Client: My target is the competence protein ComJ from Treponema. What is the site like?

Target sequence: MKELDLSYKQFCIFNIGLDNPFNDWTDIQVQQGFSIRKESIAVMTISEAGILVVDILEEDIIIECSQRIIEFEFFVEANGVEIATITNSFQIQLKNGRYKIRIQLCSEYDGKDTCYISFLKLQQDERLPRYLKYDEEITKLTNFVLDGKSAT

Starting minibinder: KKTVEEILEEIKEEVKKSGKKDPFKPKNLLRKLVKEVEEISEEPEEFREKVKEVIREVREELKEENQ

This is the structural model for those sequences.
């Protein structure tokens, strides 16, 4: 398990070495709970600030305490990804290829969140991104906005 | 050549700028400043705690102003 310092109510996942990896957020992207572009996924957390514990799961399981669950398609092309907040980050080594990334968010109390991340095989006919579980902060949209931009 | 103190002041200024206009949106410049200081600091864990506290304090002040 790794700990990130949480601020700005988000963390990012991106290919190792990506310059300017944080994304801009429009109002619609805040409503949908993420800002995604080809190279980087920014994910809204439950707590605004505090500690984010990141636990990488090897299995295709749903964590019982999860309050929000979302899945993304992502192409790993740098033999791994970096998971980051503003203040710190860590890297995960992964074979290059296309993944379904499942992110499950739990909050123990305001300022203490846990994020469970799985890198799964992408199945045929899956439509991604998708929520498996919404909470009160996420607006259910008919279509997500997927053309995120790097933050300036 | 910038000192740790000079970079911390730049971080504080960037947090104030982003928090007033885009309270949800951190800038890539802020991340670069944090990484720059971490690379030159002899005690990176203490520096990281200072950065975390600066970000928290400035953002709390901005929330009070917006109420």
């Amino acid at each position: 398990m790794k700990e990130l310092d949480l601020s700005y109510k988000q963390f990012c996942i991106f290919n190792i070495g990506l310059d300017n990896p944080f994304n801009d957020w429009t109002d619609i992207q805040v409503q949908q709970g993420f800002s995604i572009r080809k190279e980087s996924i920014a994910v809204m957390t439950i707590s605004e600030a505090g500690i984010l514990v990141v636990d990488i799961l090897e299995e295709d399981i749903i964590i019982e305490c999860s309050q929000r669950i979302i899945e993304f398609e992502f192409f790993v092309e740098a033999n791994g990804v970096e998971i980051a907040t503003i203040t710190n980050s860590f890297q995960i080594q992964l074979k290059n290829g296309r993944y379904k990334i499942r992110i499950q968010l739990c909050s123990e109390y305001d300022g203490k969140d846990t994020c469970y991340i799985s890198f799964l095989k992408l199945q045929q006919d899956e439509r991604l991104p998708r929520y498996l579980k919404y909470d009160e902060e996420i607006t259910k949209l008919t279509n997500f906005v997927l053309d995120g931009k790097s933050a300036t | 050549k910038k000192t740790v103190e000079e970079i911390l002041e730049e971080i504080k200024e960037e947090v104030k700028k982003s928090g007033k206009k885009d309270p949800f949106k951190p800038k890539n410049l802020l991340r670069k400043l944090v990484k720059e200081v971490e690379e030159i600091s002899e005690e990176p864990e203490e520096f990281r705690e200072k950065v975390k506290e600066v970000i928290r304090e400035v953002r709390e002040e901005l929330k009070e102003e917006n109420q």

Consultant: It is mostly strands and loops, mixing hydrophobic patches with acidic side chains. The structures and binding effects here are all computed, so experiments might show something different.

Client: Does V15I with E38G improve binding, or is it a liability?

Consultant: Neither; the pair is predicted to be neutral. Binder residue 15 grazes target Tyr8 either way, and Gly38 gives up only a marginal contact with target Thr87. The starting design remains the reference, our best so far.

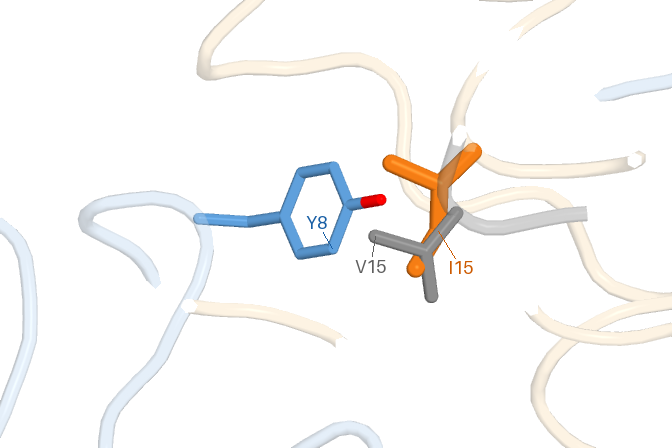
V15I beside target Tyr8, with the old side chain gray, the new one orange and target residues blue. Dashes in these pictures mark polar contacts in a single prediction; the text follows the consensus of the predictions, so the two can differ.

Client: Does the N28M, L30H, R48W variant bind more tightly or more loosely?

Consultant: More loosely, by prediction, with no reliable placement. In the reference, binder Asn28 hydrogen-bonds to target Phe22, Ser150 and Ala151, Leu30 rests against target Tyr8 and Ile86, and Arg48 pairs with target Asp5. Disturbing any of these could be responsible.

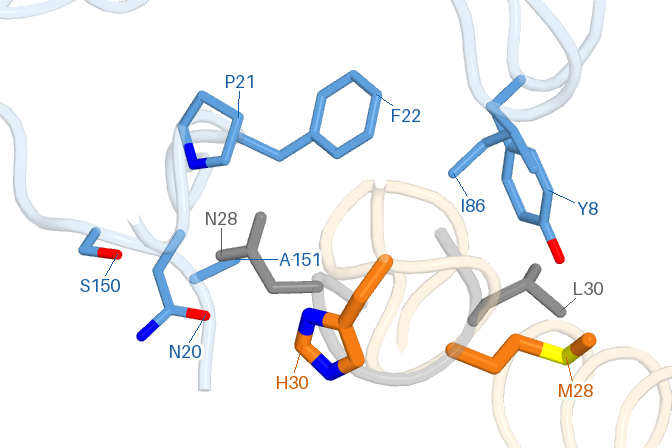
N28M and L30H laid onto the earlier pose, near target Tyr8, Phe22, Ile86 and Ser150.

Client: Tell me what P23T, K27S and R59V do to affinity.

Consultant: They leave predicted affinity about unchanged. Binder residue 23 still skims target Tyr8, Ser27 loosens contact with target Thr152, and Val59 leaves target Tyr8. A new backbone bond from binder Asn28 to target Thr152 may compensate.

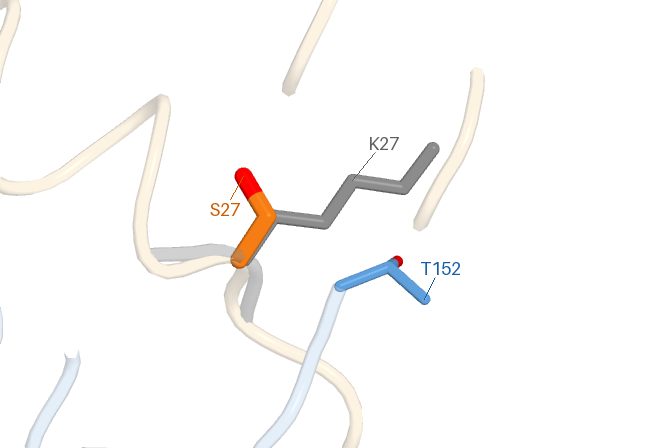
K27S beside target Thr152.

Client: Does F24M with R31Y weaken binding?

Consultant: No, it strengthens predicted binding and becomes the reference. The binder's flexible Met24 keeps the loop against target Lys9, Trp25, Val30 and Met44, adding a backbone hydrogen bond to Trp25. On helix 2, Tyr31 still covers target Pro21 and Phe22 and hydrogen-bonds to target Glu82, whose salt bridge passes from binder Arg31 to Lys35. Either mutation could account for the gain.

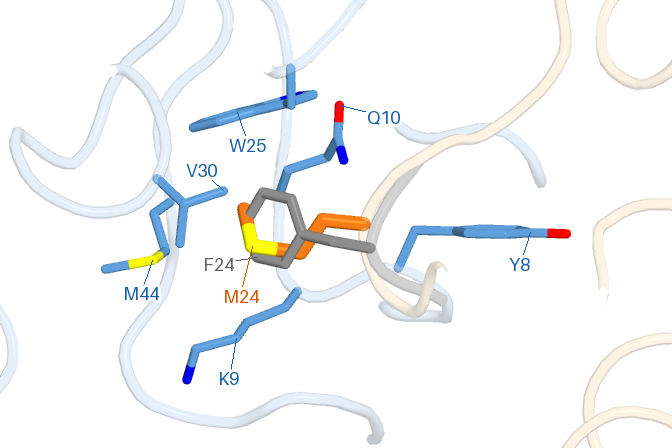
F24M among target Lys9, Gln10, Trp25, Val30 and Met44.

Client: Is M24F with K52E an improvement or a liability?

Consultant: A predicted liability. Binder Phe24 keeps the packing but loses the backbone hydrogen bonds. On helix 3, Glu52 replaces a salt bridge to target Asp5 with a like charge, probably a cost despite its new hydrogen bond to target Thr87.

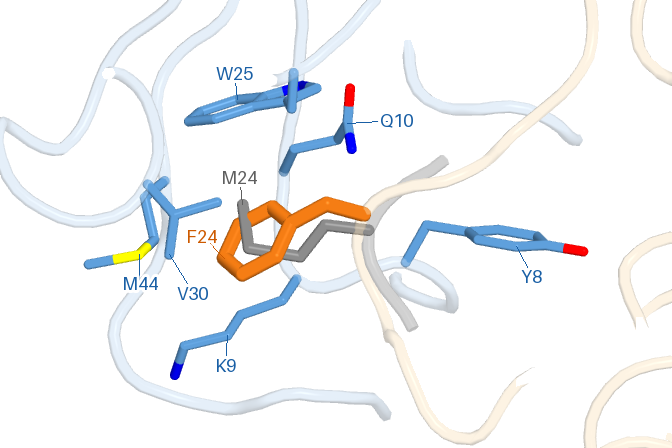
M24F among target Lys9, Gln10, Trp25, Val30 and Met44.

Client: With V15M, R48K and K63R, is binding tighter or looser?

Consultant: Neither; it should be about the same in the model. Binder Met15 only brushes target Tyr8, while positions 48 and 63 let go of target Asn88 and Glu48, suggesting those contacts are dispensable here.

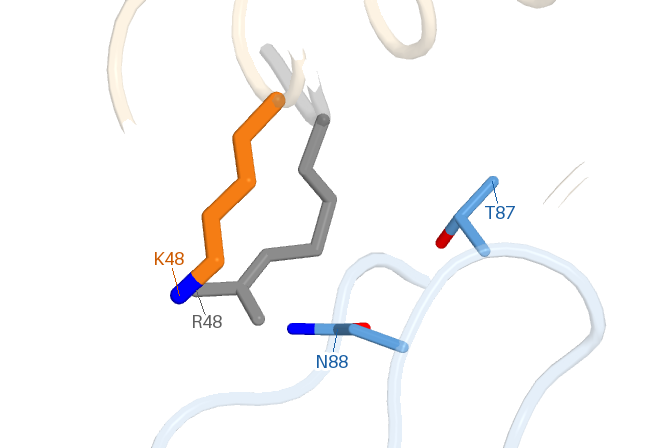
R48K near target Thr87 and Asn88.

Client: What do K27E, Y31F and K35Q do to affinity?

Consultant: They lower computed affinity. Binder Phe31 packs more widely but lacks the hydroxyl that bonds to target Glu82, and Gln35 loses the salt bridge to that same acid. Binder residue 27 stays peripheral, so abandoning Glu82 is a plausible cause.

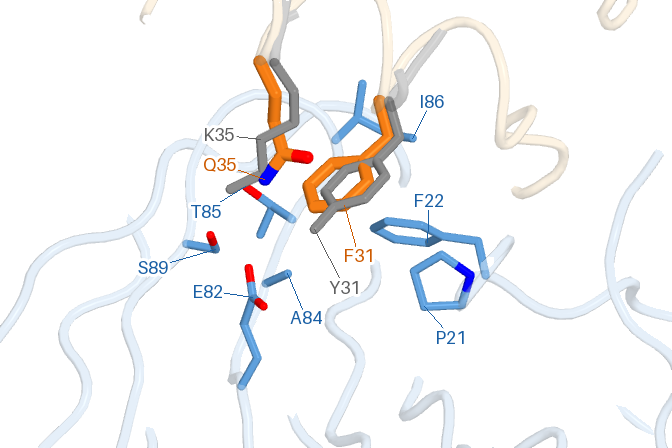
Y31F and K35Q near target Pro21, Phe22, Glu82 and Ser89.

Client: Does K35R with R59Q weaken binding?

Consultant: No, predicted binding looks unaffected. Binder Arg35 trades target Glu82 and Ser89 for hydrogen bonds to the target backbone from Thr85 to Asn88, perhaps an even exchange. Binder Gln59 drops a bond to target Ser7.

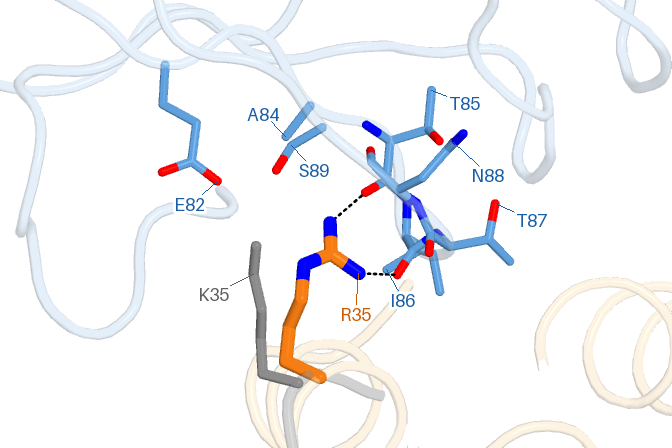
K35R near target Glu82 and the stretch from Ala84 to Ser89.

Client: Do L8W, L33A and E64R help or hurt?

Consultant: They improve predicted binding, and this step becomes the reference. None of these positions steadily touches the target, before or after. Binder Met24 also moves from target Lys9, Gln10 and Trp25 onto Tyr8. The contacts don't explain the gain.

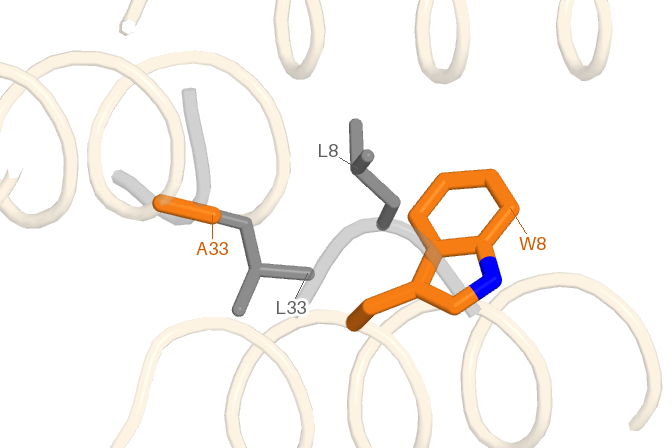
L8W and L33A, with no target residue close enough to draw.

Client: Does the M24Y, E38K, R59I variant hold more tightly or more loosely?

Consultant: More loosely, the predictions say. Binder Tyr24 stays on target Tyr8, Lys38 makes no lasting contact, and Ile59 swaps a hydrogen bond to target Ser7 for packing against Tyr8. No single cause stands out.

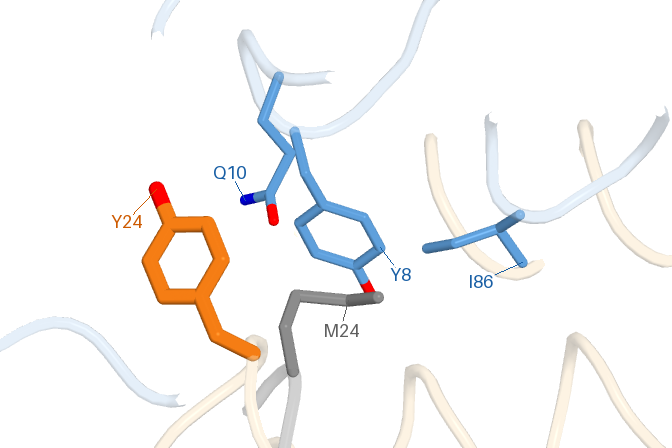
M24Y near target Tyr8, Gln10 and Ile86.

Client: Tell me how K32R, R48Q and R59E affect affinity.

Consultant: They lower predicted affinity sharply, and the binder shifts. Its Arg32 keeps a bond to target Asn20 but loses the Asp19 salt bridge, while Gln48 and Glu59 lose bonds to the target backbone at Thr87 and Ser7. Removing positive charge probably suits this acidic surface poorly.

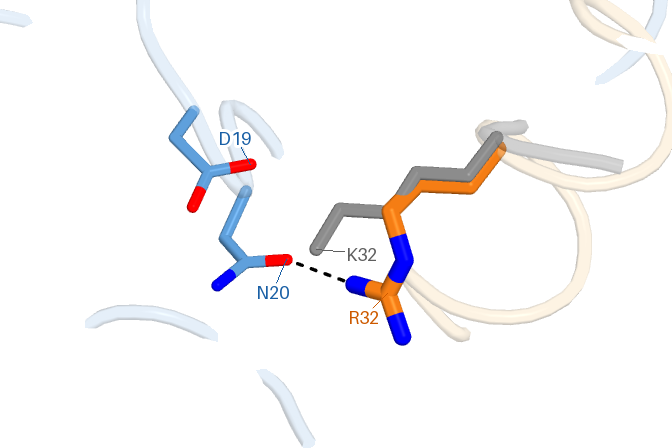
K32R beside target Asp19 and Asn20.

Client: Do K25F, L30Y and Y31Q weaken binding?

Consultant: Yes, severely in the model, leaving no trustworthy pose. In the reference, binder Lys25 touches target Thr152, Leu30 meets target Ile86, and Tyr31 covers target Pro21 and Phe22. Crowding at 30 or losing the ring at 31 could spoil that fit.

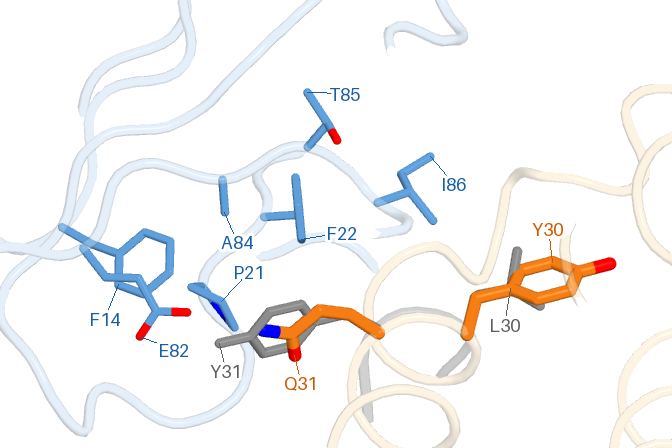
Y31Q and L30Y with target Pro21, Phe22, Glu82 and Ile86.

Client: Does E38T with I55V improve binding, or is it a liability?

Consultant: It's a predicted liability. Binder Thr38 loses a faint contact with target Thr87, and the shorter Val55 on helix 3 meets target Tyr8 instead of Ser7 and Ile86. Since an earlier step tolerates glycine at 38, reduced reach at 55 seems likelier to matter.

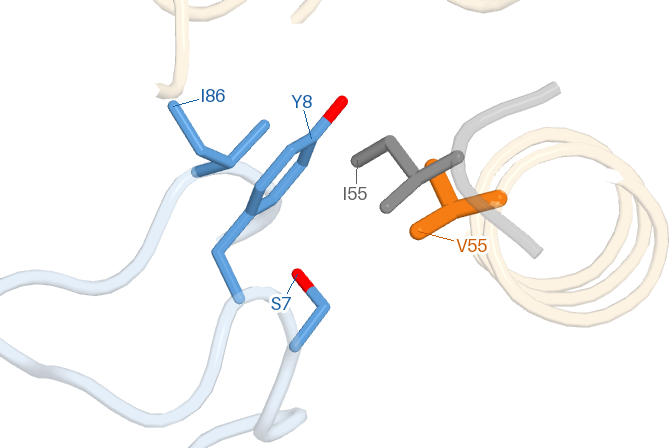
I55V near target Ser7, Tyr8 and Ile86.

Client: Is binding tighter or looser with Y31I, V34I and R48L?

Consultant: Far looser, by prediction, and the binder cannot be placed with confidence. The mutations remove the hydroxyl serving target Glu82, enlarge a side chain against target Thr87, and remove the arginine bonded to Thr87's backbone. Their effects can't be separated.

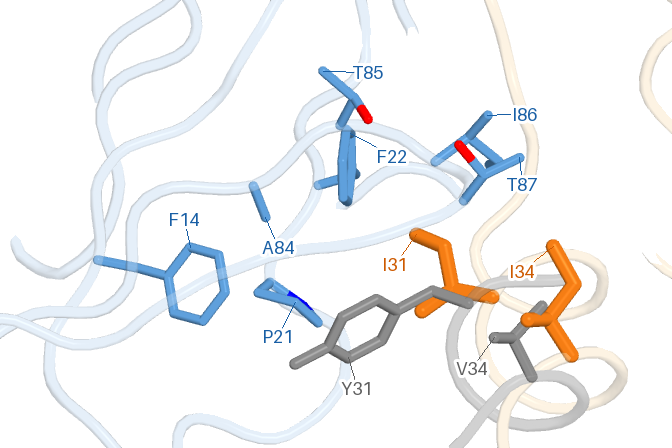
Y31I and V34I with target Pro21, Phe22, Ile86 and Thr87.

Client: What happens to affinity with K27E, K35E and E38D?

Consultant: Computed affinity falls steeply, with no dependable pose. In the reference, binder Lys27 lies against target Phe22 and Ile86, Lys35 pairs with target Glu82, and Glu38 is marginal. Turning both lysines into acids plausibly brings repulsion, especially from Glu82.

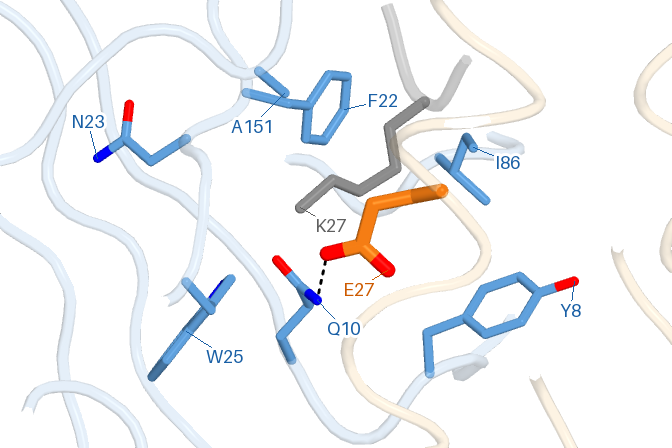
K27E with target Phe22, Asn23 and Ile86.

Client: Do K27A, R48W and V51R weaken binding?

Consultant: Yes, the predicted loss is large. Binder Ala27 and Trp48 lose hydrogen bonds to the target backbone at Asn23 and Thr87. Binder Arg51 gains one at Thr87, but binder Val34 loses its packing there, possibly through crowding.

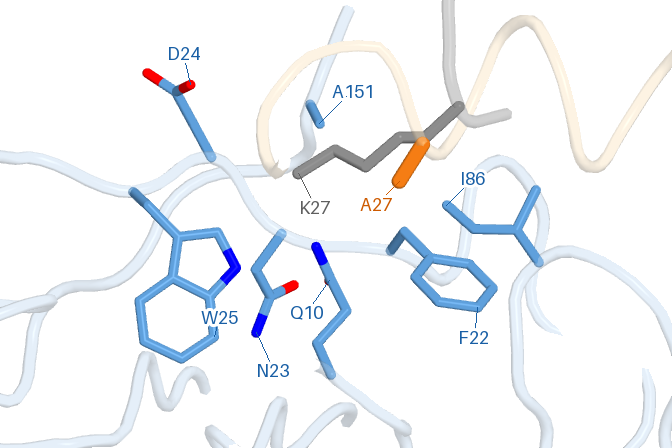
K27A near target Phe22, Asn23 and Ile86.

Client: Are K25L, N28L and E38V an improvement or a liability?

Consultant: A major predicted liability, with no convincing placement. Leucine cannot reproduce binder Asn28's side-chain hydrogen bonds to the target backbone at Phe22 and Ala151. That would also fit the N28M step, though neither mutation comes alone.

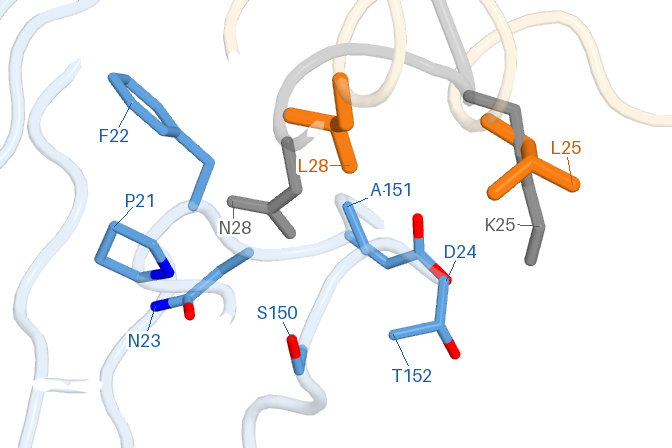
N28L and K25L laid onto the earlier pose, near target Phe22, Ala151 and Thr152.

Client: Does the G19S, P26A variant bind more tightly or more loosely?

Consultant: More tightly, by prediction, so it becomes the reference. In the binder's loop, Ala26 nestles against target Tyr8, Phe22 and Ile86, whereas the outgoing reference's Pro26 has no stable contact. Binder Met24 regains target Lys9, Gln10 and Trp25. Removing proline's constraint may let the loop settle, though binder Ser19 could help without touching the target.

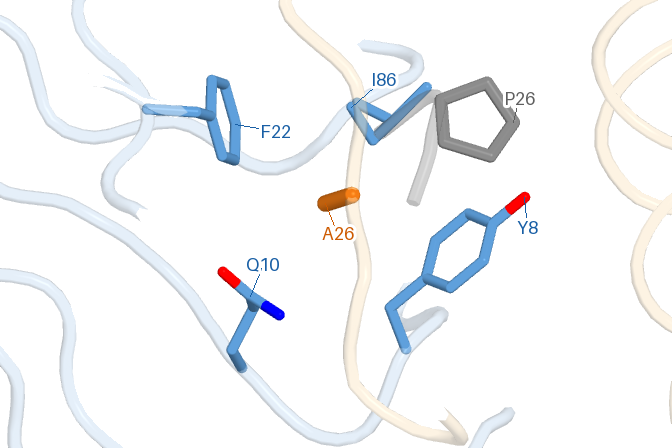
P26A near target Tyr8, Gln10, Phe22 and Ile86, with the old binder laid onto the new pose.

Client: Tell me what S18A, M24F and L29K do to affinity.

Consultant: They lower expected affinity greatly. Binder Ala18 packs more firmly against target Tyr8, Phe24 keeps methionine's partners, and position 29 stays off the interface. The contacts leave this drop unexplained.

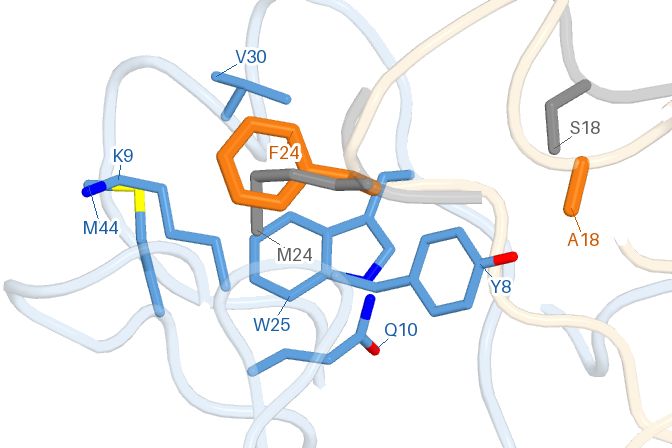
M24F and S18A near target Tyr8, Lys9, Trp25, Val30 and Met44.

Client: Which design is best overall?

Consultant: The one carrying F24M, R31Y, L8W, L33A, E64R, G19S and P26A. It is predicted to bind far better than the start, with a confidently modelled interface.

Final sequence: KKTVEEIWEEIKEEVKKSSKKDPMKAKNLLYKAVKEVEEISEEPEEFREKVKEVIREVREELKRENQ

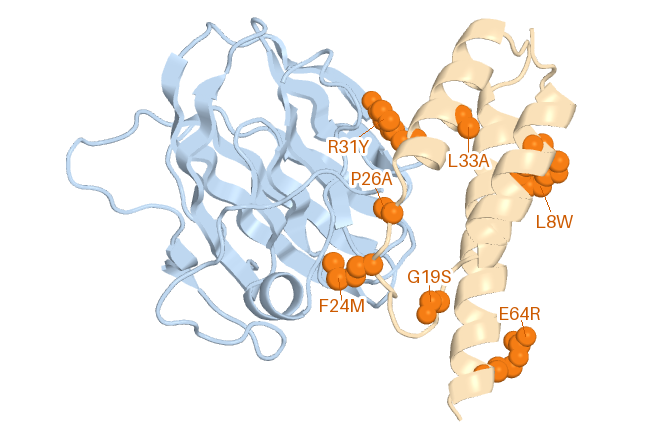
The final complex, with the target pale blue, the binder pale orange and side chains that differ from the start as orange spheres.

Client: So what does this target want from a binder?

Consultant: The predictions favor a binder loop with methionine at 24, against target Trp25, Val30 and Met44, and a small alanine at 26. On helix 2, they favor hydrogen-bonding Asn28, aliphatic Leu30 and Val34 against target Ile86 and Thr87, and Tyr31 for both its ring and its hydroxyl. Binder positions 32 and 35 suit lysines facing target Asp19 and Glu82, with arginine tolerated at 35. On helix 3, they favor hydrophobic Val51 and Ile55, a basic residue at 48, and Lys52 opposite target Asp5.

They disfavor acids facing the target's acids, hydrophobic replacements for binder Asn28, aromatic rings at 24, and extra bulk around target Thr87. Every step combines mutations, so each single-position preference remains an inference.